# A minibinder against the helical face of a DUF2267 protein

A tyrosine stood out on the helical face of this target, a bacterial DUF2267 domain-containing protein, offering both a ring to pack against and a hydroxyl for hydrogen bonding. The surrounding site mixed leucines and glycines with lysines and glutamates.

Target sequence: MSAQGLEGLERTVQLTHIWINDLDRRLKWNDKPRSYRLLKAVLHALRDSLKINEAADLGAQLPGLLRGAYYEQWRPAATPVKERSIEQFLNRVNESFKRDPLANPPMAVMAVFQLLSKKISEGEIEDVRRCLPAQIRNAWPENATTPSNIRH

Starting minibinder, 70 residues: SAARRRRAVRRALARLRRALAGEGGEPALYAALLDVLINNDIKSLQESLDWMKENSPEVYEAVMEYIRSQ

Predicted complex (target, then binder):
């Protein structure tokens, strides 16, 4: 075992905790296991809504431990899923919460999108957003000054 | 709840054991490790190894063998 391999594993553990802690703060759940379950559910819904190559590109931007969870049970031959509406996207996320339903699924998904926009390069986020149906892309705001403040 | 976390940890350890035996490859191993870390609020690799040594010595030895083989 090289020292670089062990150090790499330690770093991905640290980065993954940083991501989950950040999401938990955005959600104000104070429940890291639940916040992680949401992150995984939204990442799986994104993965399944993207063409195979785009799904792989998104996965490459994740910390290694989270990337493992992202690829768990992936069926690339069934990707992208046929029904890609925002309603079906939310239904896929809600499948992980049947026993303790999300109070506001759209707001929860938006918190994950905001996390991804903060942690992943702007170029990669735009590539992912472009590959999503417009209904889902519109739920994922761009990083920009609010246009209303500019229109004098 | 604590009971829900203990069940989740038991499932994660079982998945980790299977992944160490070769099922599902590295993604399955990393996903199972992450489940253990999150459900026990473990924040470092060393802390996770210490926890495994105390709570599941069989899994600990298998993880150490995996690390040494890398």
């Amino acid at each position: 075992m090289s020292a670089q391999g062990l150090e790499g594993l330690e770093r991905t553990v640290q980065l993954t905790h940083i991501w989950i802690n950040d999401l938990d703060r955005r959600l104000k759940w104070n429940d890291k296991p639940r916040s992680y379950r949401l992150l995984k559910a939204v990442l799986h819904a994104l993965r399944d809504s993207l063409k195979i190559n785009e799904a792989a590109d998104l996965g490459a931007q994740l910390p290694g431990l989270l990337r493992g969870a992202y690829y768990e049970q992936w069926r690339p031959a069934a990707t992208p899923v046929k029904e890609r509406s925002i309603e079906q996207f939310l239904n896929r996320v809600n499948e992980s919460f049947k026993r303790d339903p999300l109070a506001n699924p759209p707001m929860a998904v938006m918190a994950v999108f905001q996390l991804l926009s903060k942690k992943i390069s702007e170029g990669e986020i735009e590539d992912v957003r472009r590959c999503l149906p417009a209904q889902i892309r519109n739920a994922w705001p761009e990083n920009a000054t609010t246009p209303s403040n500019i229109r004098h | 709840s604590a009971a829900r976390r203990r069940r989740a940890v038991r499932r994660a350890l079982a998945r980790l054991r299977r992944a160490l035996a070769g099922e599902g490859g590295e993604p399955a191993l990393y996903a199972a490790l992450l489940d253990v870390l999150i459900n026990n609020d473990i924040k470092s690799l060393q802390e996770s190894l210490d926890w495994m040594k105390e709570n599941s010595p069989e899994v600990y030895e298998a993880v150490m063998e995996y690390i040494r083989s890398q």

That tyrosine, target Y36, met L34, D35 and I38 on helix 2 of the binder. The following loop and helix 3 extended the interface to target H17, E10, L9 and L6. Each step below altered the current lead, the best design up to that point. All structures, and all gains, losses and ties in binding, were computed rather than measured.

## Helix 2 and its flanks

The first step was Y30M, at a helix 2 tyrosine that lay against target L9, G64 and L65. Our model estimated that the mutation boosted binding, and it was carried forward. Methionine kept the same partners, while binder L33 gained contact with target L65 and binder R68 with target M1. A slim, flexible side chain probably fitted this nonpolar patch better than a rigid ring.

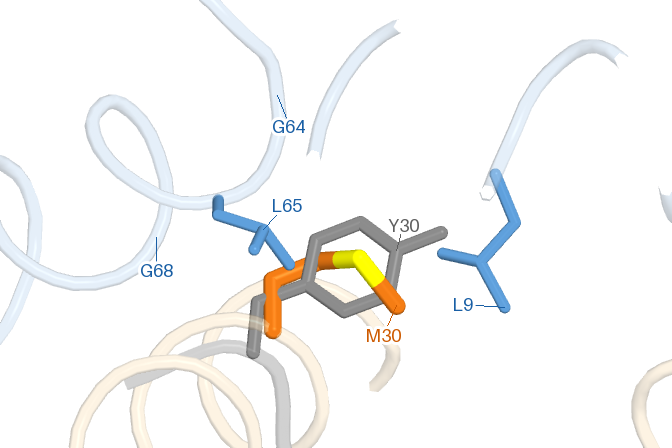
Y30M beside target L9, G64, L65 and G68, with the old side chain gray, the new one orange and target residues blue. The close-ups each come from a single predicted structure, whose polar contacts are dashed; some don't hold up in repeat predictions, and the text doesn't count them.

M30R+L45P replaced that methionine and a helix 3 leucine, which touched target L6, L9 and E10 and made a backbone hydrogen bond with E10. This binder was expected to bind far less avidly than the current lead. R30 bonded to the backbone of target G64 but left L9, while P45 lost target L6 and the E10 bond. Either the new charge or proline's lack of an amide hydrogen could have been responsible.

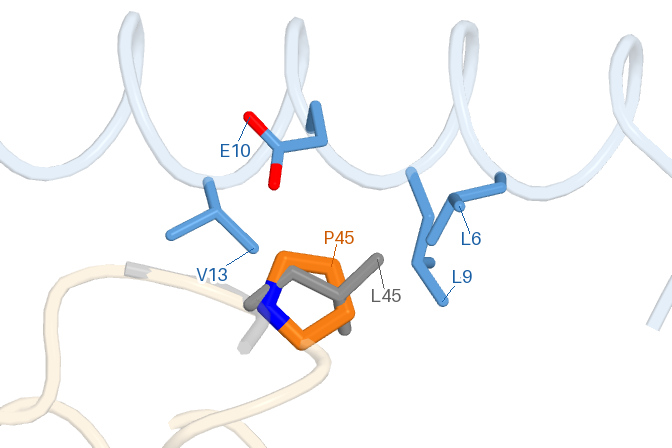
L45P with target L6, L9, E10 and V13.

P27I changed a helix 2 proline that only grazed target G68 and Y71. When it was introduced, predicted binding declined. Isoleucine rested more fully on both residues, so lost contact was not the explanation. Proline may instead have helped shape the start of the helix.

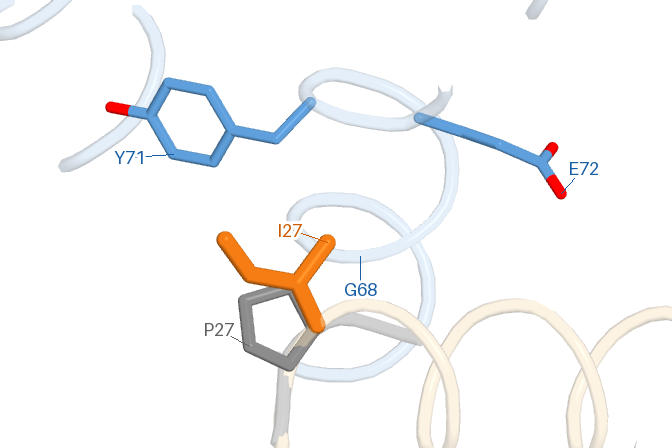
P27I with target G68, Y71 and E72.

I38L+I42E altered a helix 2 isoleucine lodged among target I20, P33 and Y36, and a loop isoleucine with a backbone hydrogen bond to target H17. Here the pair sharply lowered computed binding. L38 lost target P33, and E42 exchanged the H17 bond for a salt bridge with target K32. The ion pair apparently could not repay these losses.

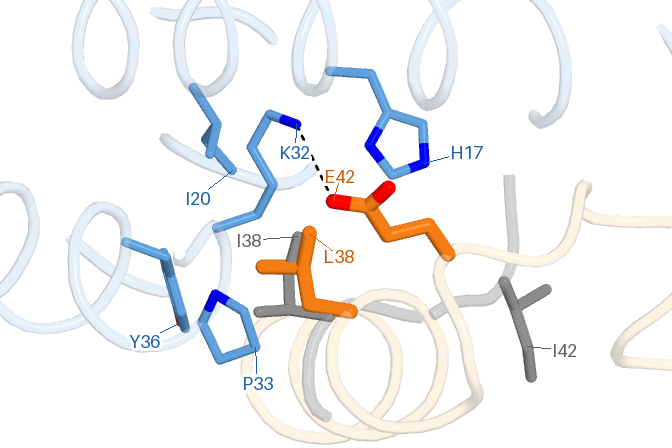
I38L+I42E with target H17, I20, K32, P33 and Y36.

On helix 1, R15H replaced an arginine that formed a salt bridge with target E72. The binder carrying it roughly matched the current lead in predicted binding and was not adopted. Histidine made a hydrogen bond to the same glutamate, suggesting that either polar contact served about equally.

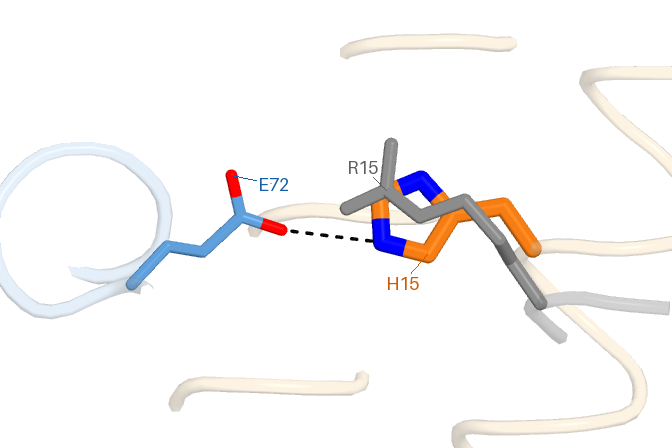
R15H with target E72.

Back on helix 2, N39F changed an asparagine that brushed target P33. The modelled effect on binding was positive, and the mutation joined the current lead. Phenylalanine settled against that proline, plausibly because aromatic faces associate well with proline rings.

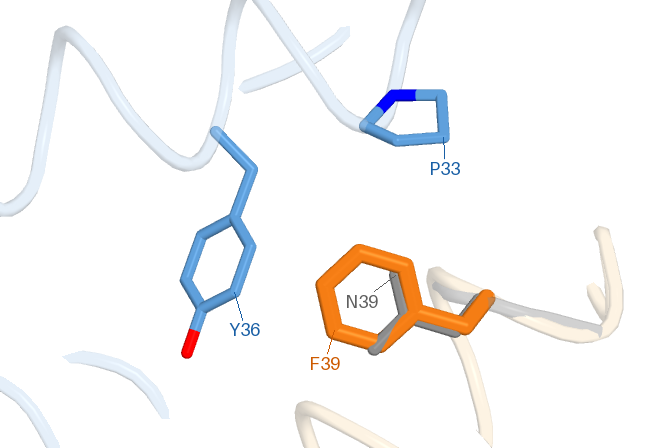
N39F with target P33 and Y36.

L37I exchanged a helix 2 leucine resting on target V13 for its isomer. Our model estimated that this diminished binding. Isoleucine still touched V13, leaving the result unexplained by contacts, although branching next to the backbone generally suits a helix less well.

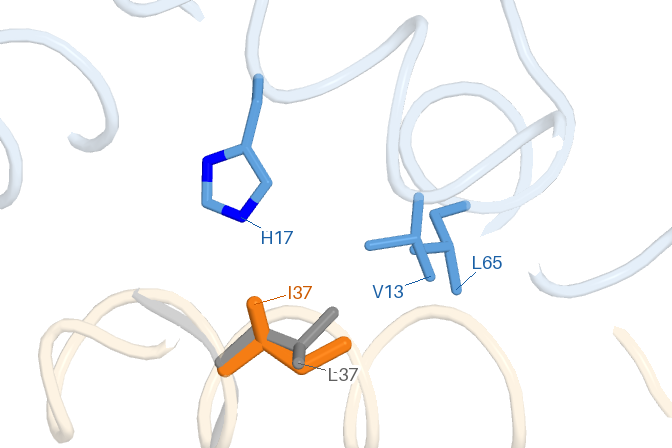
L37I with target V13, H17 and L65.

M30E+S44Q changed the methionine on target L9 and L65, together with a loop serine in faint contact with target E10 and V13. This binder was expected to bind far less avidly than the current lead, and it could not be placed reliably on the target. Burying a carboxylate among leucines was a likely cost, though neither mutation was tested alone.

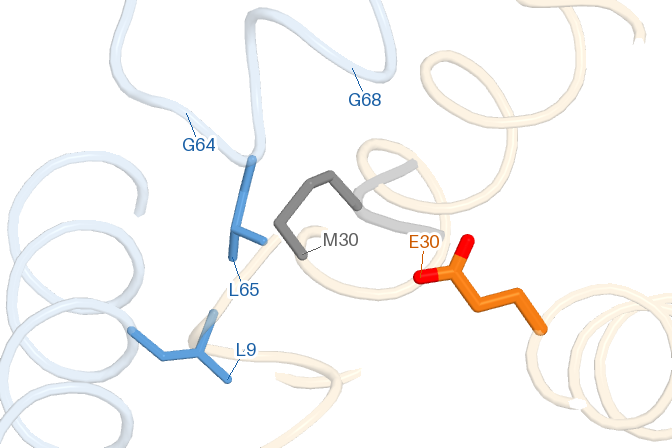
M30E laid onto the earlier design's pose, with target L9, G64, L65 and G68.

## Helix 3 and the loop beyond it

M52F+S56D altered a helix 3 methionine and a loop serine, neither in steady contact with the target. When the pair was introduced, predicted binding improved, and both were kept. The new residues made no steady contact either, but binder D35 gained a salt bridge with target K40, while binder L33 left target L9. The benefit may have been indirect, through the binder's fold, and could not be assigned to either mutation.

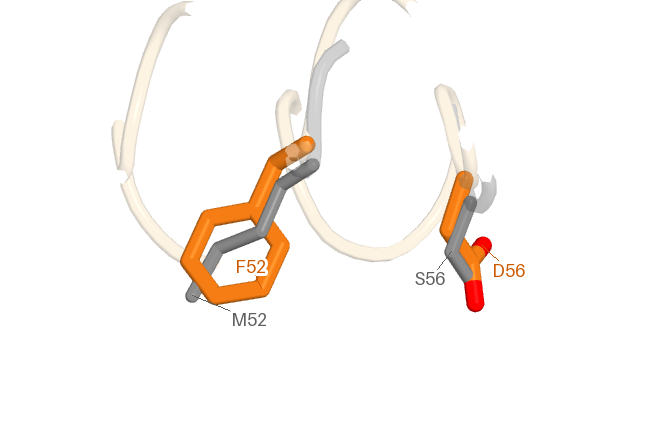
M52F+S56D, with no target residue near enough to be drawn.

L45Y put an aromatic ring where leucine met target L6, L9 and E10. Here the mutation greatly lowered computed binding. Tyrosine retained those partners, reached target M1 and made a backbone hydrogen bond with E10, yet binder M30 and I67 both lost target L9. The larger side chain may have disturbed the packing around it.

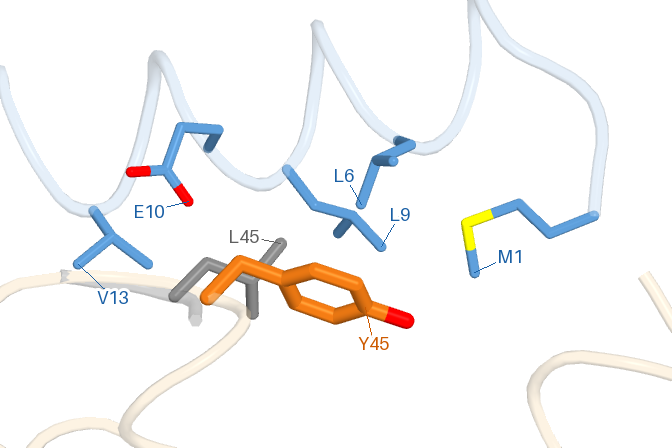
L45Y with target M1, L6, L9, E10 and V13.

## Along the contact face of helix 2

L33W enlarged a leucine that leaned on target L65. The binder carrying it was predicted to bind about as well as the current lead, which stayed unchanged. Tryptophan kept that contact and binder K43 reached target H17, but binder M30 and I67 lost target L9 and L6, respectively. Gains and losses perhaps cancelled.

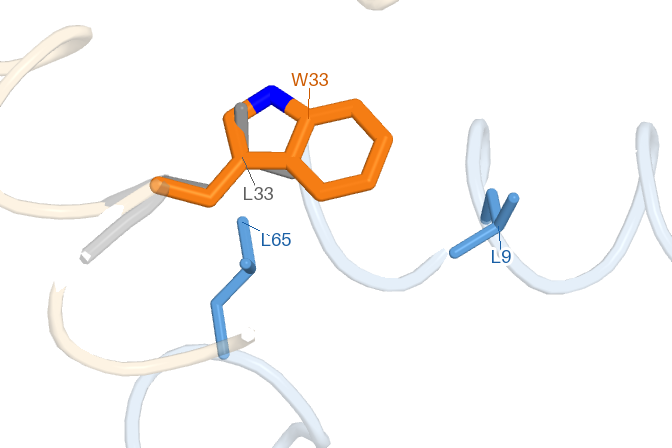
L33W with target L9 and L65.

L34F+I38K changed a leucine set among target T16, Y36, L65 and L66, and the isoleucine against target I20, K32, P33 and Y36. The modelled effect on binding was strongly negative, and no dependable bound arrangement emerged. Phenylalanine may have overfilled its space, or lysine may have been repelled by target K32; the step could not separate the two.

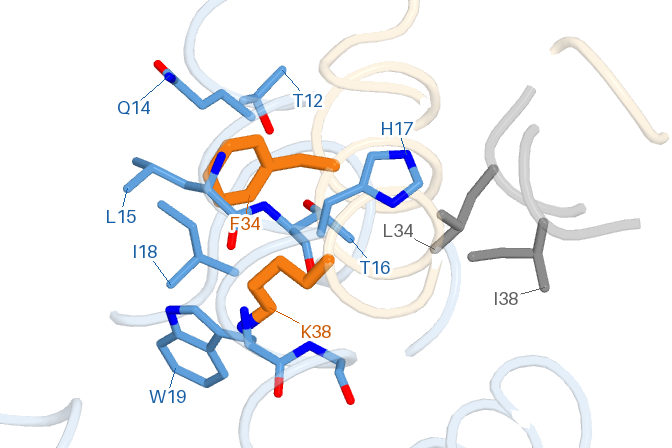
L34F+I38K laid onto the earlier design's pose, with target residues including T16, H17 and I20.

A31H replaced a small alanine that touched target E72. Our model estimated that it boosted binding, and it entered the current lead. Histidine formed a hydrogen bond with target K40 and lay across G68, A69 and E72, while binder P27 gained target Y71. Binder R15 and D35 lost their salt bridges to target E72 and K40, but a ring able both to pack and to accept a hydrogen bond seemed to outweigh that.

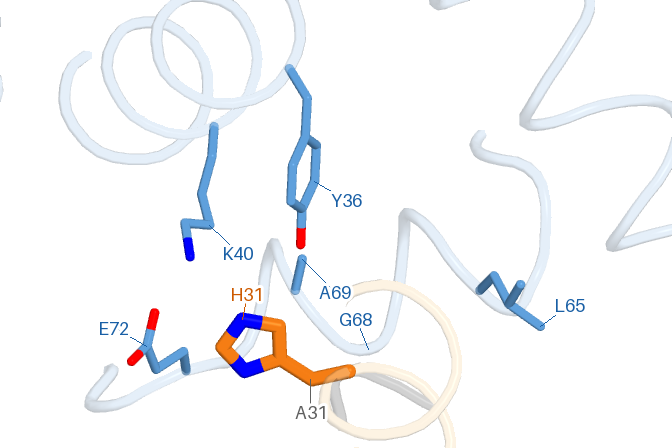
A31H with target Y36, K40, L65, G68, A69 and E72.

P27V revisited the proline, now resting on target Y71. This binder was expected to bind less avidly than the current lead. Valine added target G68 and E72 as partners but, like isoleucine earlier, brought no benefit from the wider contact. Both results suggested that proline's backbone constraint mattered more.

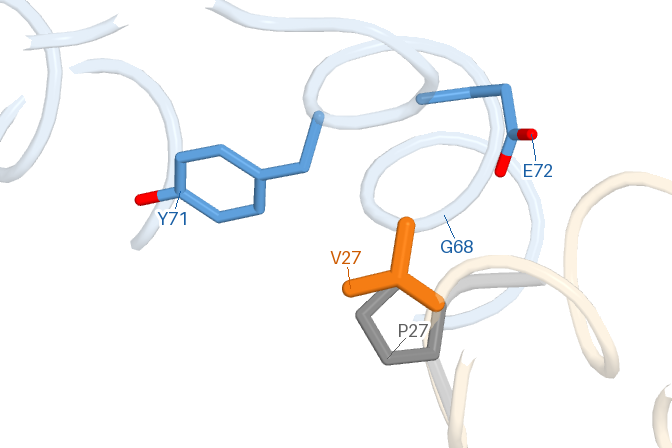
P27V with target G68, Y71 and E72.

I38L, now on its own, changed the isoleucine adjoining target I20, K32, P33 and Y36. When it was introduced, computed binding declined. Leucine held target I20 and Y36 but lost K32 and P33, so isoleucine's shape probably filled this corner better.

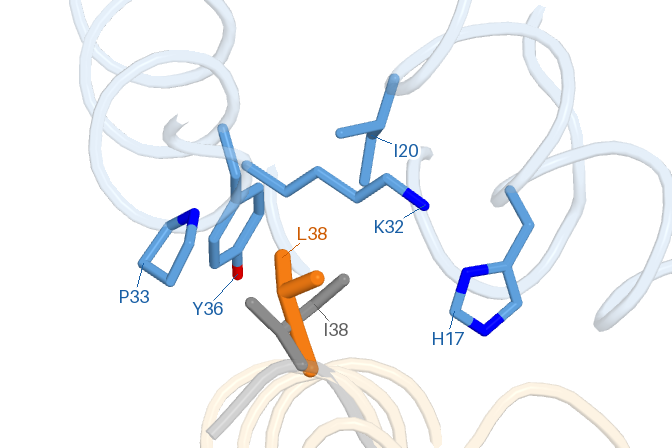
I38L with target H17, I20, K32, P33 and Y36.

D35H replaced the aspartate that lay against target Y36 and hydrogen-bonded to it. Here the mutation steeply lowered predicted binding, and the binder's position became uncertain. A compact carboxylate likely suited the tyrosine hydroxyl and nearby target K40 in a way that a bulkier, mostly neutral ring could not.

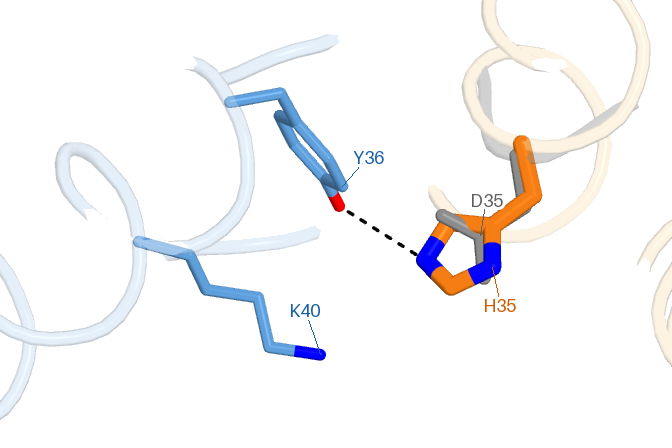
D35H with target Y36 and K40.

## The connecting loop and the helices beside it

S44F+L45P altered the loop serine that skimmed target V13 and the leucine on target L6, L9 and E10. The binder carrying both fell far short of the current lead in predicted binding, and its placement was too doubtful to reveal new contacts. Suspicion fell on losing leucine, since every variant at binder position 45 had fared badly, but S44F may also have contributed.

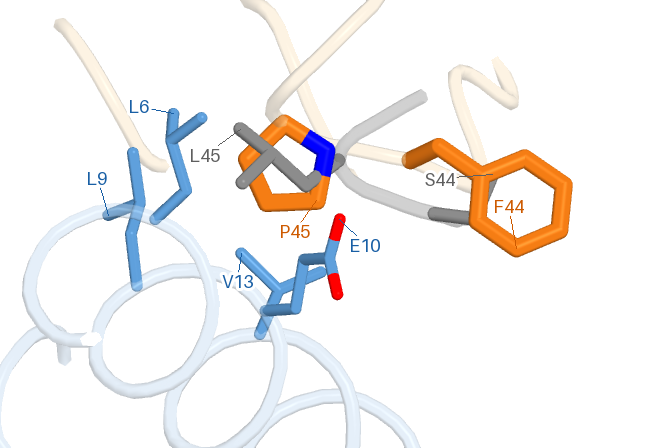
S44F+L45P with target L6, L9, E10 and V13.

M30Y restored the original tyrosine where methionine touched target L9, G64 and L65. The computed effect on binding was strongly negative. Tyrosine met the same residues, while binder K43 came close to the like-charged target K32. As in the first step, fit seemed to matter more than the identity of the partners.

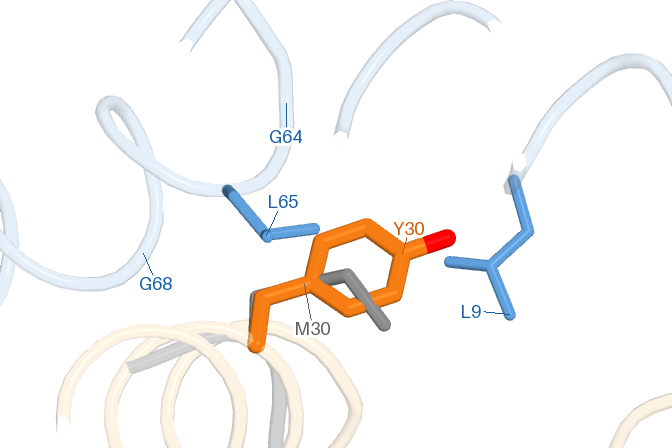
M30Y with target L9, G64, L65 and G68.

D35F+I42L changed the aspartate bonded to target Y36 and the loop isoleucine with its backbone bond to target H17. Our model estimated that the pair greatly diminished binding, and it found no trustworthy placement. Phenylalanine's inability to replace the aspartate's hydrogen bond was a plausible cause, consistent with D35H, although I42L was never isolated.

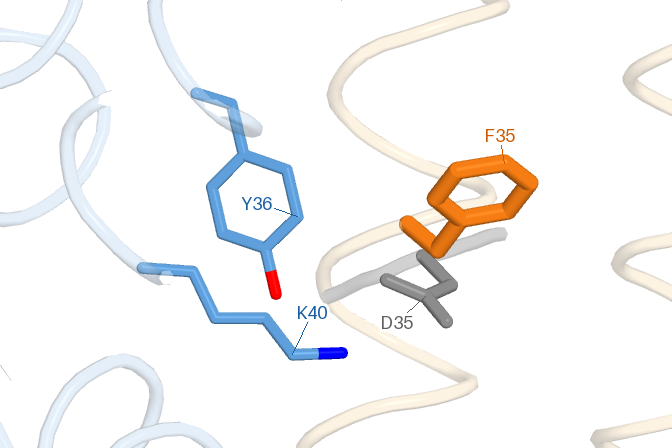
D35F with target Y36 and K40.

## The interface as a whole

The best design carried Y30M+A31H+N39F+M52F+S56D. It was predicted to bind far better than the starting minibinder, and its interface was modelled with confidence.

Final sequence: SAARRRRAVRRALARLRRALAGEGGEPALMHALLDVLIFNDIKSLQESLDWFKENDPEVYEAVMEYIRSQ

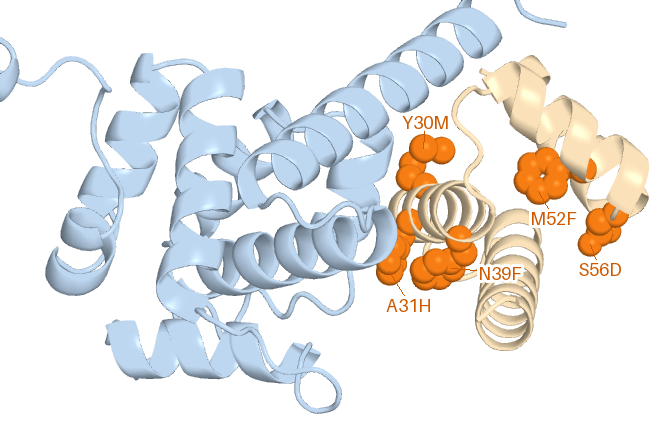
The final complex, with the target pale blue, the binder pale orange and side chains that differ from the start as orange spheres.

The predictions favored a nonpolar face on binder helix 2: flexible M30 against target L9, G64 and L65; L34 among target T16, Y36, L65 and L66; L37 on target V13; and I38 spanning target I20, K32, P33 and Y36. Alongside it they favored polar partners, binder D35 for target Y36 and binder H31 for target K40. Binder P27 met target Y71, binder I42 kept its backbone bond with target H17, and binder L45 and I67 covered target L6 and L9. Binder F39 and the F52 and D56 pair were also favored, although none was among the final interface contacts.

The predictions argued against branched replacements for binder P27, rings at binder positions 30, 35 and 45, and exchanges between leucine and isoleucine at 37 and 38. Charges at 30 or 38, phenylalanine at 34 and proline at 45 also looked unfavorable, though only in paired mutations. Overall, the modelled target preferred side chains of closely matched shape to those that merely touched more of its surface.